Scientist: The target is a galectin from Biomphalaria, possibly a single domain of it.

Target sequence: MTLCVKIAGQGCLQKDAKCEQLAEFEIPAALEVGQKVSYIGTPERDAEEFCVYLVNKQGDVALSVQVDFQKNIVTLDYKRSDASARSHQLTFDDTSLPFSRGIPFKLGIEVLKDEYKLSVTGQHLAYLNHRVKPTTVTTMKVKGDVKTKELRLG

Starting binder: MSEKEKIEEAREFLGLYPKELAQIIEDQIKEDKDKDLKRIQKLVFQYFAAFIRERGVEVEDMTPTKKVIQEYVKEALERARQ

Computed backbone of the complex, before any changes:
């Protein structure tokens, strides 16, 4: 049975992506200023790490969010095909990391003019400057120890 | 809106789910062998956020809600230690 993943004005996306495997979700509309992507997932009970990526057809990574439960680090980066990657690490302790094994979270990605505004479960996480034009993003990829529940646009 | 007004609004919101929030708090205090205040506060908030989301309730900024939950957890943990 396929759980319908809601996208504003769009049909269902794949619901039950395995955390050990790469899952891909099409972004059917251009990410314009003012649009918001909401990703709901649950880290596995023995999760070590997972990643959420926004990519375009050229393979550029417009935004990457990588969560490491052993180090309590969230890494935010981008990668252009014509440039080196740049990363920004946020270091937490066990009580401040905004993700927990076995508990559903909501990753919010709001497209602003010059940056993404990132939030987790309704709490601000960071701003990340655009290095790849957001309107070229076609795909969200999810890799690692997280089970996808919902991807929403709008 | 001032921070004081946001906190009061959060208290009113949480008051819509008094039994559910109390149960989450009780469960997380029981489950934490070390009774670590900050860890319990984090988990109660995350479970509560998941609970309201499952019911279709969307809250854009959960920061005031988290602060009030932290207060409630602290009070409950202090009572459990007496």
């Amino acid at each position: 049975m396929t759980l319908c993943v809601k996208i504003a004005g769009q049909g269902c996306l794949q619901k039950d992506a395995k955390c050990e495997q790469l899952a891909e979700f099409e972004i059917p509309a251009a990410l314009e200023v003012g649009q918001k992507v909401s990703y709901i997932g649950t880290p596995e009970r023995d999760a070590e790490e997972f990643c959420v990526y926004l990519v375009n057809k050229q393979g550029d990574v417009a935004l990457s969010v990588q969560v490491d439960f052993q180090k309590n680090i969230v890494t935010l980066d981008y990668k252009r095909s014509d440039a080196s990657a740049r990363s920004h690490q946020l270091t937490f302790d066990d009580t401040s990391l905004p993700f927990s094994r076995g508990i559903p979270f909501k990753l919010g990605i709001e497209v602003l003019k010059d940056e993404y505004k990132l939030s987790v479960t309704g709490q601000h996480l960071a701003y990340l400057n655009h290095r790849v034009k957001p309107t070229t993003v076609t795909t969200m990829k999810v890799k690692g120890d997280v089970k996808t529940k919902e991807l929403r646009l709008g | 809106m001032s921070e004081k007004e946001k906190i009061e609004e959060a208290r009113e919101f949480l008051g819509l789910y008094p039994k559910e929030l109390a149960q989450i708090i009780e469960d997380q205090i029981k489950e934490d062998k070390d009774k670590d205040l900050k860890r319990i506060q984090k988990l109660v908030f995350q479970y509560f956020a998941a609970f309201i989301r499952e019911r279709g309730v969307e809250v854009e900024d959960m920061t005031p809600t988290k602060k009030v939950i932290q207060e409630y957890v602290k009070e409950a943990l202090e009572r459990a230690r007496q």

All structures here, and all verdicts on whether binding rises, falls or holds, are computed rather than measured.

Scientist: Is the binder's p.Tyr47Lys variant predicted to improve on the starting design, our reference?

Colleague: No, it is a large step backward. Tyr47, in the binder's third helix, rests against the target's Ile103, and with lysine the binder cannot be placed reliably. A charged chain is probably a poor partner for that hydrophobic residue.

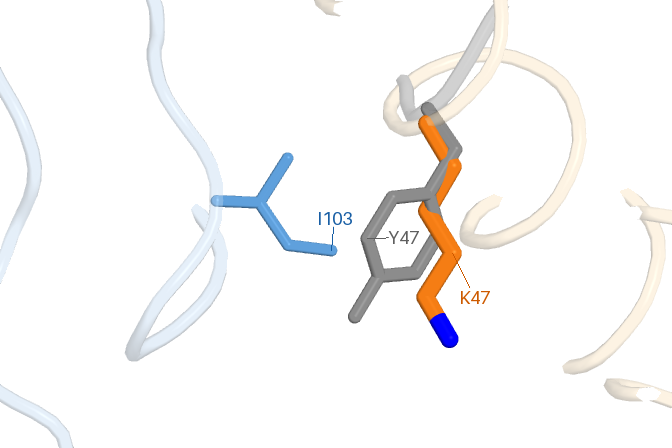
The change p.Tyr47Lys beside the target's Ile103, with the old side chain gray, the new one orange and target residues blue. These views use one predicted model apiece and draw its polar contacts as dashes; only those that persist from model to model count as bonds in the text.

Scientist: Could p.Tyr47Arg weaken the interaction?

Colleague: Yes, predicted binding weakens greatly, and the pose is again uncertain. Arginine has a flat tip, but it is charged and apparently cannot replace the ring against Ile103.

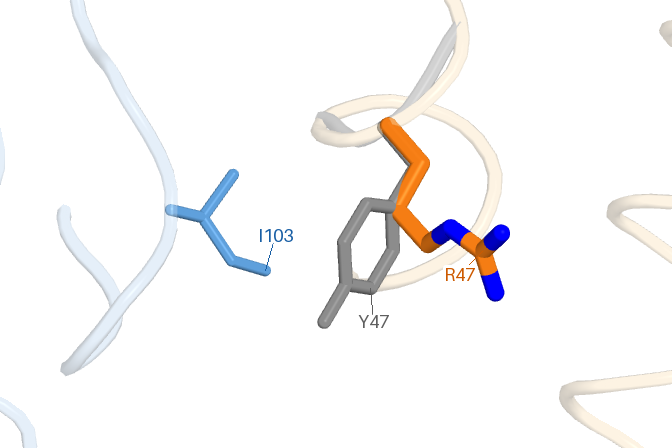
The change p.Tyr47Arg overlaid on the reference pose, near the target's Ile103.

Scientist: Does p.Met62Tyr cost us anything?

Colleague: Yes, much of the predicted binding. Met62, in the loop after the third helix, lies against the target's Gly122, and their backbones share a hydrogen bond. The variant has no dependable pose, perhaps because a rigid ring fits badly at such close quarters.

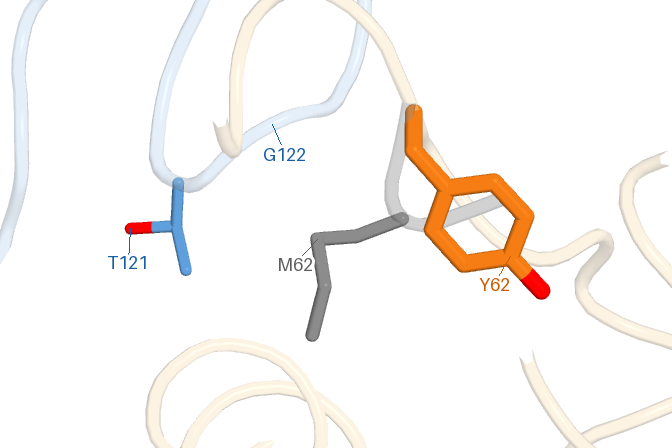
The change p.Met62Tyr overlaid on the reference pose, near the target's Thr121 and Gly122.

Scientist: Is p.Lys38Arg beneficial, detrimental or neutral?

Colleague: Neutral in the predictions, so we keep lysine. Both long, positive side chains lean from the third helix onto the target's Thr95. Elsewhere, the binder's Arg53 loses touch with the target's Lys106.

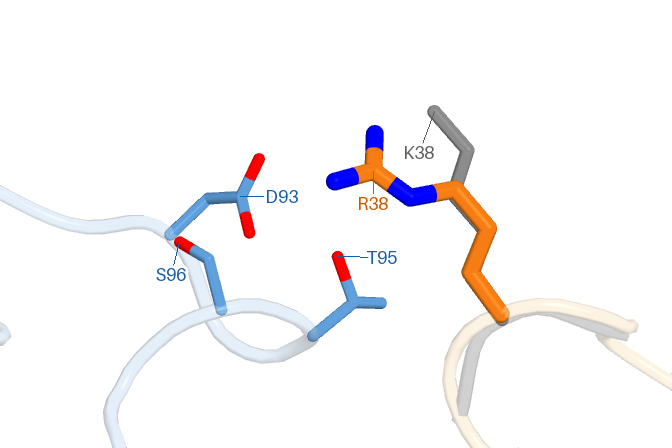
The change p.Lys38Arg with the target's Asp93, Thr95 and Ser96.

Scientist: Will p.Lys42Gln let the binder engage more strongly?

Colleague: No, it is expected to engage far less strongly. Lys42, in the third helix, touches the target's Thr95 and hydrogen-bonds to the backbone of Asp94, Leu97 and Phe99. Glutamine leaves the pose unresolved, probably lacking the reach and charge to gather those carbonyl oxygens.

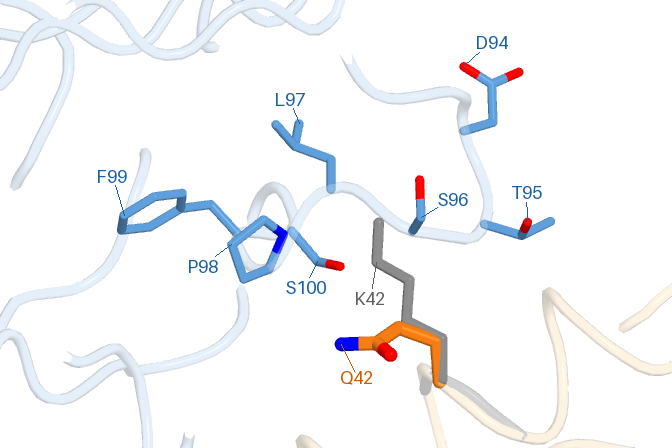
The change p.Lys42Gln overlaid on the reference pose, by the target loop from Asp94 to Ser100.

Scientist: How does predicted affinity respond to p.Asp61Lys?

Colleague: It falls steeply, and no clear binding arrangement emerges. Asp61, in the binder's loop, only grazes the target's Gly122, so its contacts don't explain the loss.

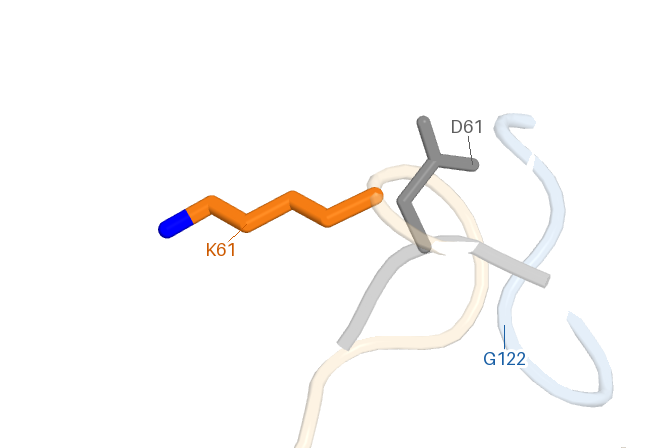
The change p.Asp61Lys overlaid on the reference pose, near the target's Gly122.

Scientist: Is p.Tyr47Leu predicted to beat the reference?

Colleague: No, it falls far behind, with no trustworthy pose. Leucine is hydrophobic, yet it fares like the charged replacements. I infer that tyrosine's broad ring matters, either against Ile103 or within the binder's own fold.

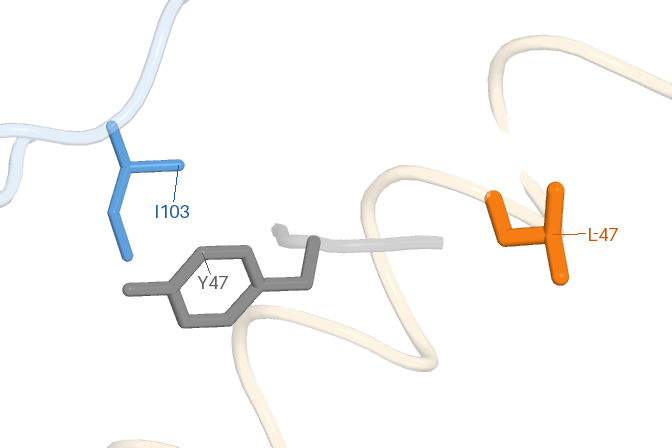
The change p.Tyr47Leu overlaid on the reference pose, near the target's Ile103.

Scientist: Could p.Tyr47Arg/p.Lys66Arg weaken the interaction?

Colleague: Yes, severely, according to the prediction. Lys66, in the fourth helix, touches and hydrogen-bonds to the target's Gln123, but this variant has no settled pose. Arg47 alone does similar damage, so we learn little about Arg66.

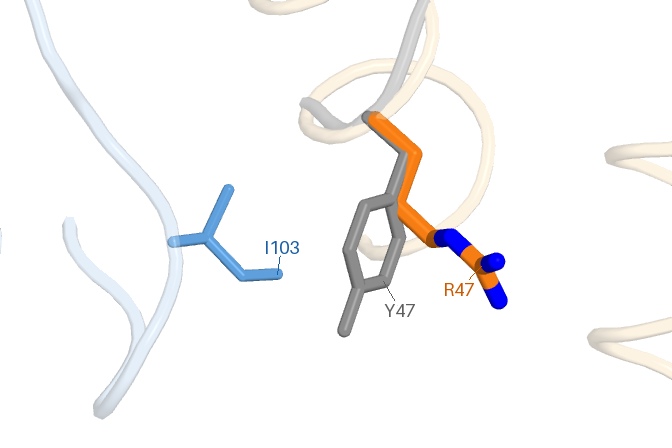
The change p.Tyr47Arg from this pair, overlaid on the reference pose near the target's Ile103.

Scientist: Is there a cost to p.Arg39Tyr/p.Gln46Val?

Colleague: Yes, a heavy loss of predicted binding, with the placement left in doubt. Both sit in the third helix. Arg39 merely brushes the target's Thr95, while Gln46 hydrogen-bonds to Ser100 and the Pro98 backbone and rests on Ile103. Valine's side chain cannot form those bonds, though neither change is isolated.

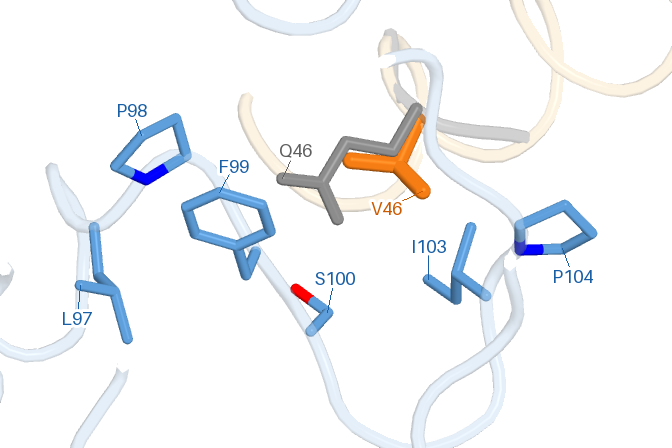
The change p.Gln46Val overlaid on the reference pose, near the target's Pro98, Ser100 and Ile103.

Scientist: Which label fits p.Asp61Leu: beneficial, detrimental or neutral?

Colleague: Strongly detrimental in the model, and the pose is unreliable. Since both leucine and lysine do badly, aspartate may be shaping the binder's loop or supplying useful charge, despite hardly meeting Gly122.

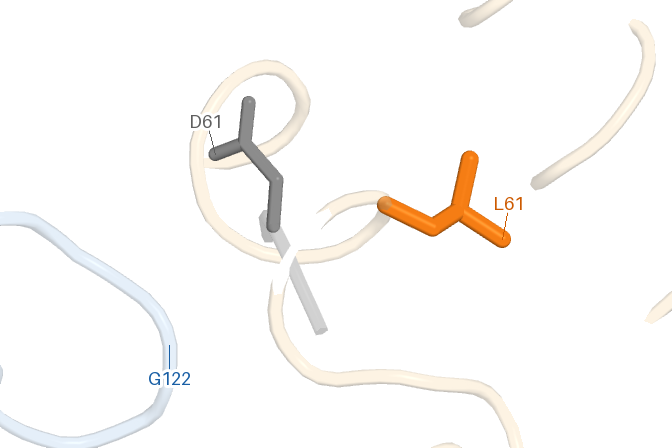
The change p.Asp61Leu overlaid on the reference pose, near the target's Gly122.

Scientist: Will p.Glu60Leu make the binder hold on more strongly?

Colleague: No, its predicted hold is much weaker. Glu60, in the same loop, forms a salt bridge with the target's Lys36, although it also sits near the like-charged Glu110. Leucine makes no lasting contact. The binder also loses Glu58's bridge to Arg152 and the hydrogen bonds from Met62 to Gly122 and Lys66 to Gln123, suggesting that Glu60 anchors this whole stretch.

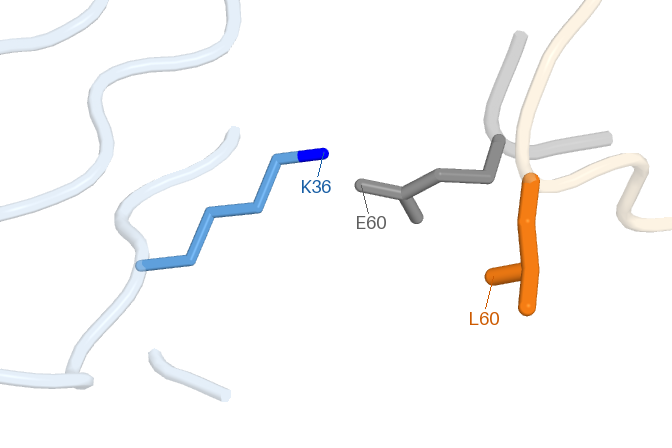
The change p.Glu60Leu with the target's Lys36.

Scientist: What happens to predicted affinity with p.Pro64His?

Colleague: It rises, and this variant becomes the reference. Neither residue, early in the fourth helix, steadily touches the target, and the binder's Arg53 slips off Lys106, so contacts don't account for the gain. Removing proline may let the backbone settle differently.

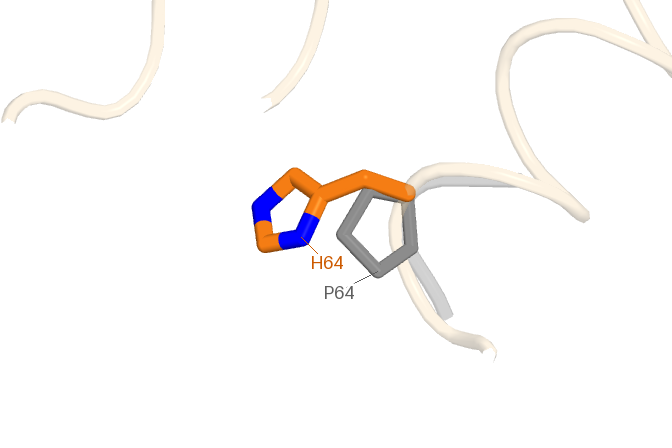
The change p.Pro64His, with no target residue close enough to be drawn.

Scientist: Is p.Val59Thr/p.Lys66Arg predicted to be an improvement?

Colleague: Yes, and both changes carry forward. In the current reference, Lys66 only rests on the target's Gln123, whereas arginine, with its longer reach, also hydrogen-bonds to it. Loop residue 59 skims the target's Lys106 as either valine or threonine, and Glu58 loses its bridge to Arg152. The added bond may help, but the credit belongs to the pair.

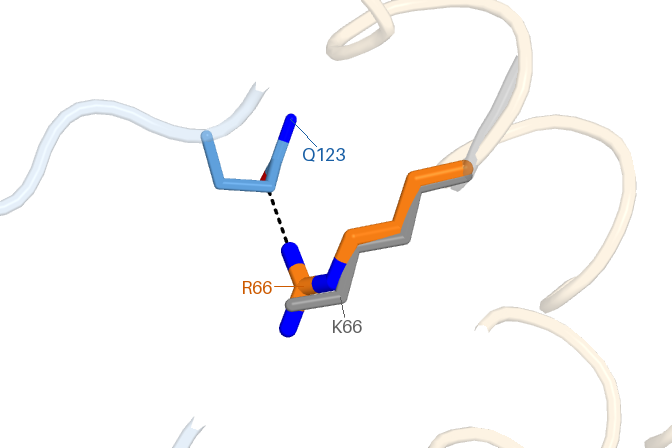
The change p.Lys66Arg from this pair, with the target's Gln123.

Scientist: Could p.Lys38Met weaken the interaction?

Colleague: Yes, it is predicted to weaken it sharply. Methionine lies on Thr95 just as lysine does, so that contact is no explanation. Since arginine is tolerated, positive charge may matter here, perhaps because the target's Asp93 is nearby.

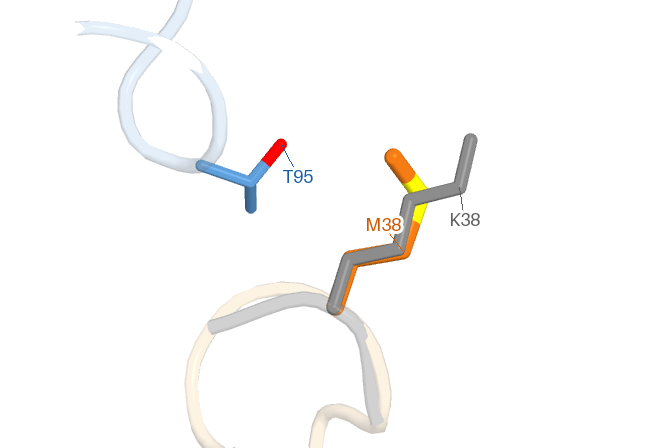
The change p.Lys38Met with the target's Thr95.

Scientist: Does p.Lys38Gln/p.Met62Phe cost us any binding?

Colleague: Yes, the computed loss is large. Gln38 still meets Thr95 but lacks the charge. Phe62 only skirts the target's Thr121 and Gly122, without methionine's snug fit or backbone hydrogen bond. Each echoes an earlier setback, so either could be responsible.

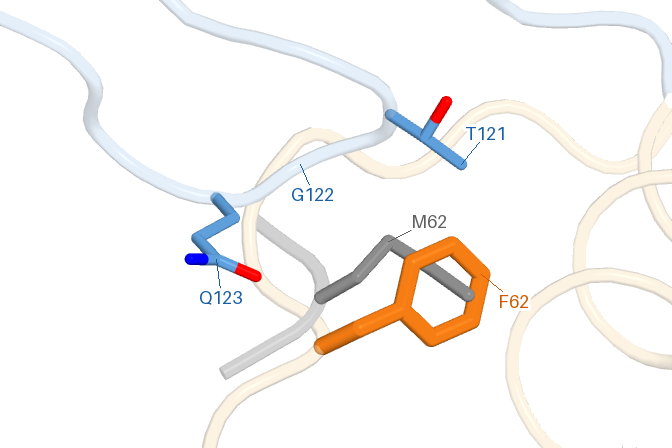
The change p.Met62Phe from this pair, with the target's Thr121, Gly122 and Gln123.

Scientist: Would you call p.Arg53Phe beneficial, detrimental or neutral?

Colleague: Neutral, as modelled, so the reference stands. Arg53, in the third helix, touches the target's Ile40. Phenylalanine spreads over Ile40, Phe105, Lys106 and Thr121, and the binder's Glu58 regains its bridge to Arg152. Broader contact does not guarantee a better design.

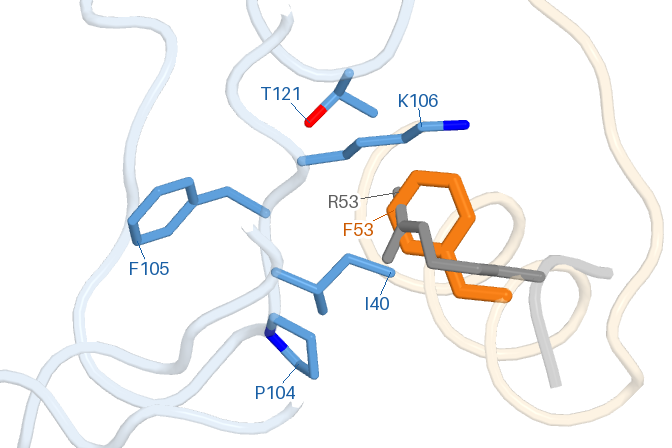
The change p.Arg53Phe with the target's Ile40, Phe105, Lys106 and Thr121.

Scientist: Will p.Arg53Met give stronger engagement?

Colleague: Yes, it is predicted to, and it becomes the reference. Methionine trades Ile40 for the target's Lys106. The binder's Thr59 now hydrogen-bonds to Lys106 through both backbone and side chain, while Glu58's salt bridge to it goes. Phenylalanine also removes the positive charge without a gain, so methionine's slim, flexible shape may be what lets the loop settle.

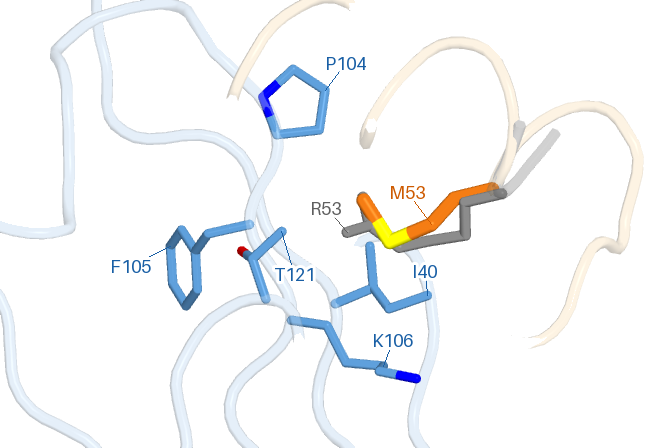
The change p.Arg53Met with the target's Ile40, Phe105, Lys106 and Thr121.

Scientist: Describe the effect of p.Lys42His/p.Glu54Arg on predicted affinity.

Colleague: It drops a long way. Lys42 bonds to the target backbone at Asp94 and Leu97, whereas histidine bonds at Thr95 and Leu97 and touches Ser96 as well. Glu54, in the third helix, pairs with the target's Lys149, but arginine reverses the charge and only grazes Pro104. The binder's Thr59 shifts its backbone bond from Lys106 to Gly122, and Arg66 loses its bond to Gln123. Either change could be the cause.

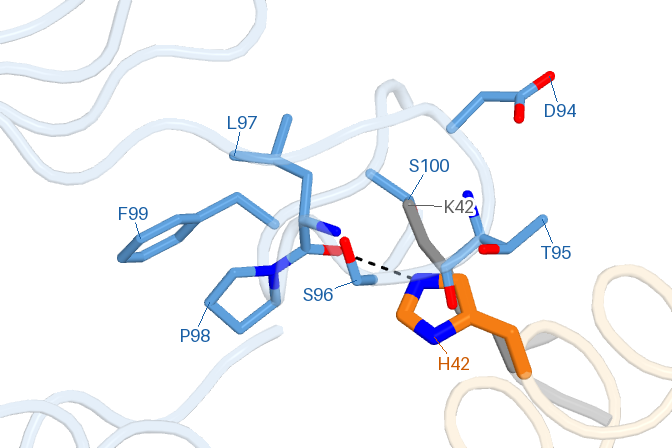
The change p.Lys42His from this pair, with the target loop from Asp94 to Ser100.

Scientist: Is p.Gln46Arg predicted to improve on the reference?

Colleague: No, it is a big step back. Arginine keeps the contacts with the target's Ser100 and Ile103, but bonds to the backbone of Leu97 and Phe99 instead of Pro98, which it now leans on. The binder's Glu58 regains its bridge to Lys106, yet Lys42 loses its bond to Leu97, and Met62 its bond to the Gln123 backbone region. Arginine may be competing with Lys42 for the same loop.

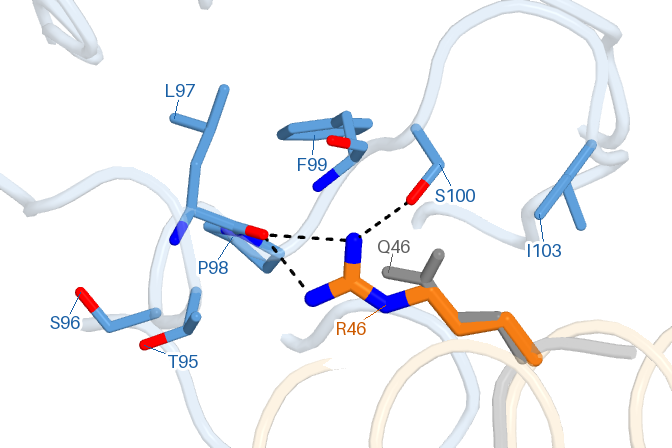
The change p.Gln46Arg with the target's Leu97, Pro98, Phe99, Ser100 and Ile103.

Scientist: Which design comes out best overall?

Colleague: The one carrying p.Arg53Met/p.Val59Thr/p.Pro64His/p.Lys66Arg. It is predicted to bind far better than the start, with a confidently modelled interface.

Final binder: MSEKEKIEEAREFLGLYPKELAQIIEDQIKEDKDKDLKRIQKLVFQYFAAFIMERGVETEDMTHTRKVIQEYVKEALERARQ

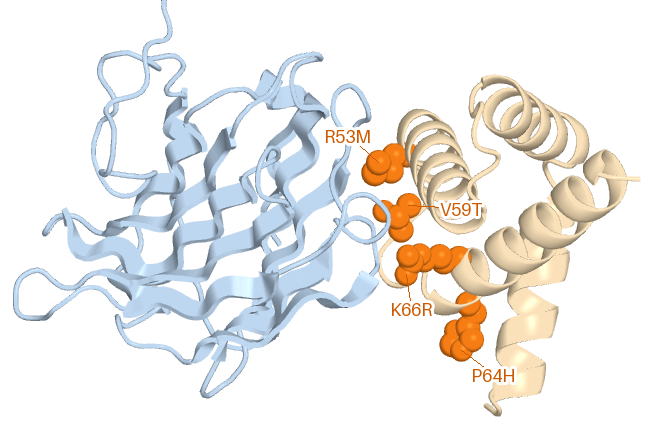
The whole final complex, with the target pale blue, the binder pale orange and the side chains that differ from the start as orange spheres.

Scientist: So what does this target want from a binder?

Colleague: Along the binder's third helix, the predictions favor a positive residue at 38, lysine at 42 and glutamine at 46, facing the target loop from Asp94 to Ser100. They favor tyrosine at 47 against Ile103, and flexible methionine at 53 against Lys106. Phe45, on the target's Thr121 and Gln123, and Ala50, on Pro104, also contribute contacts but are never varied.

The preferred design pairs acidic residues at 54 and 60 with the target's Lys149 and Lys36. It keeps Asp61, lays Met62 against Gly122, and has histidine rather than proline at 64. Thr59 and Arg66, favored as a pair, offer hydrogen bonds to Lys106 and Gln123 respectively.

The predictions argue against replacing Lys42, Tyr47 or Asp61, removing the charge at 38 or 60, putting an aromatic ring at 62, or crowding Lys42 with arginine at 46.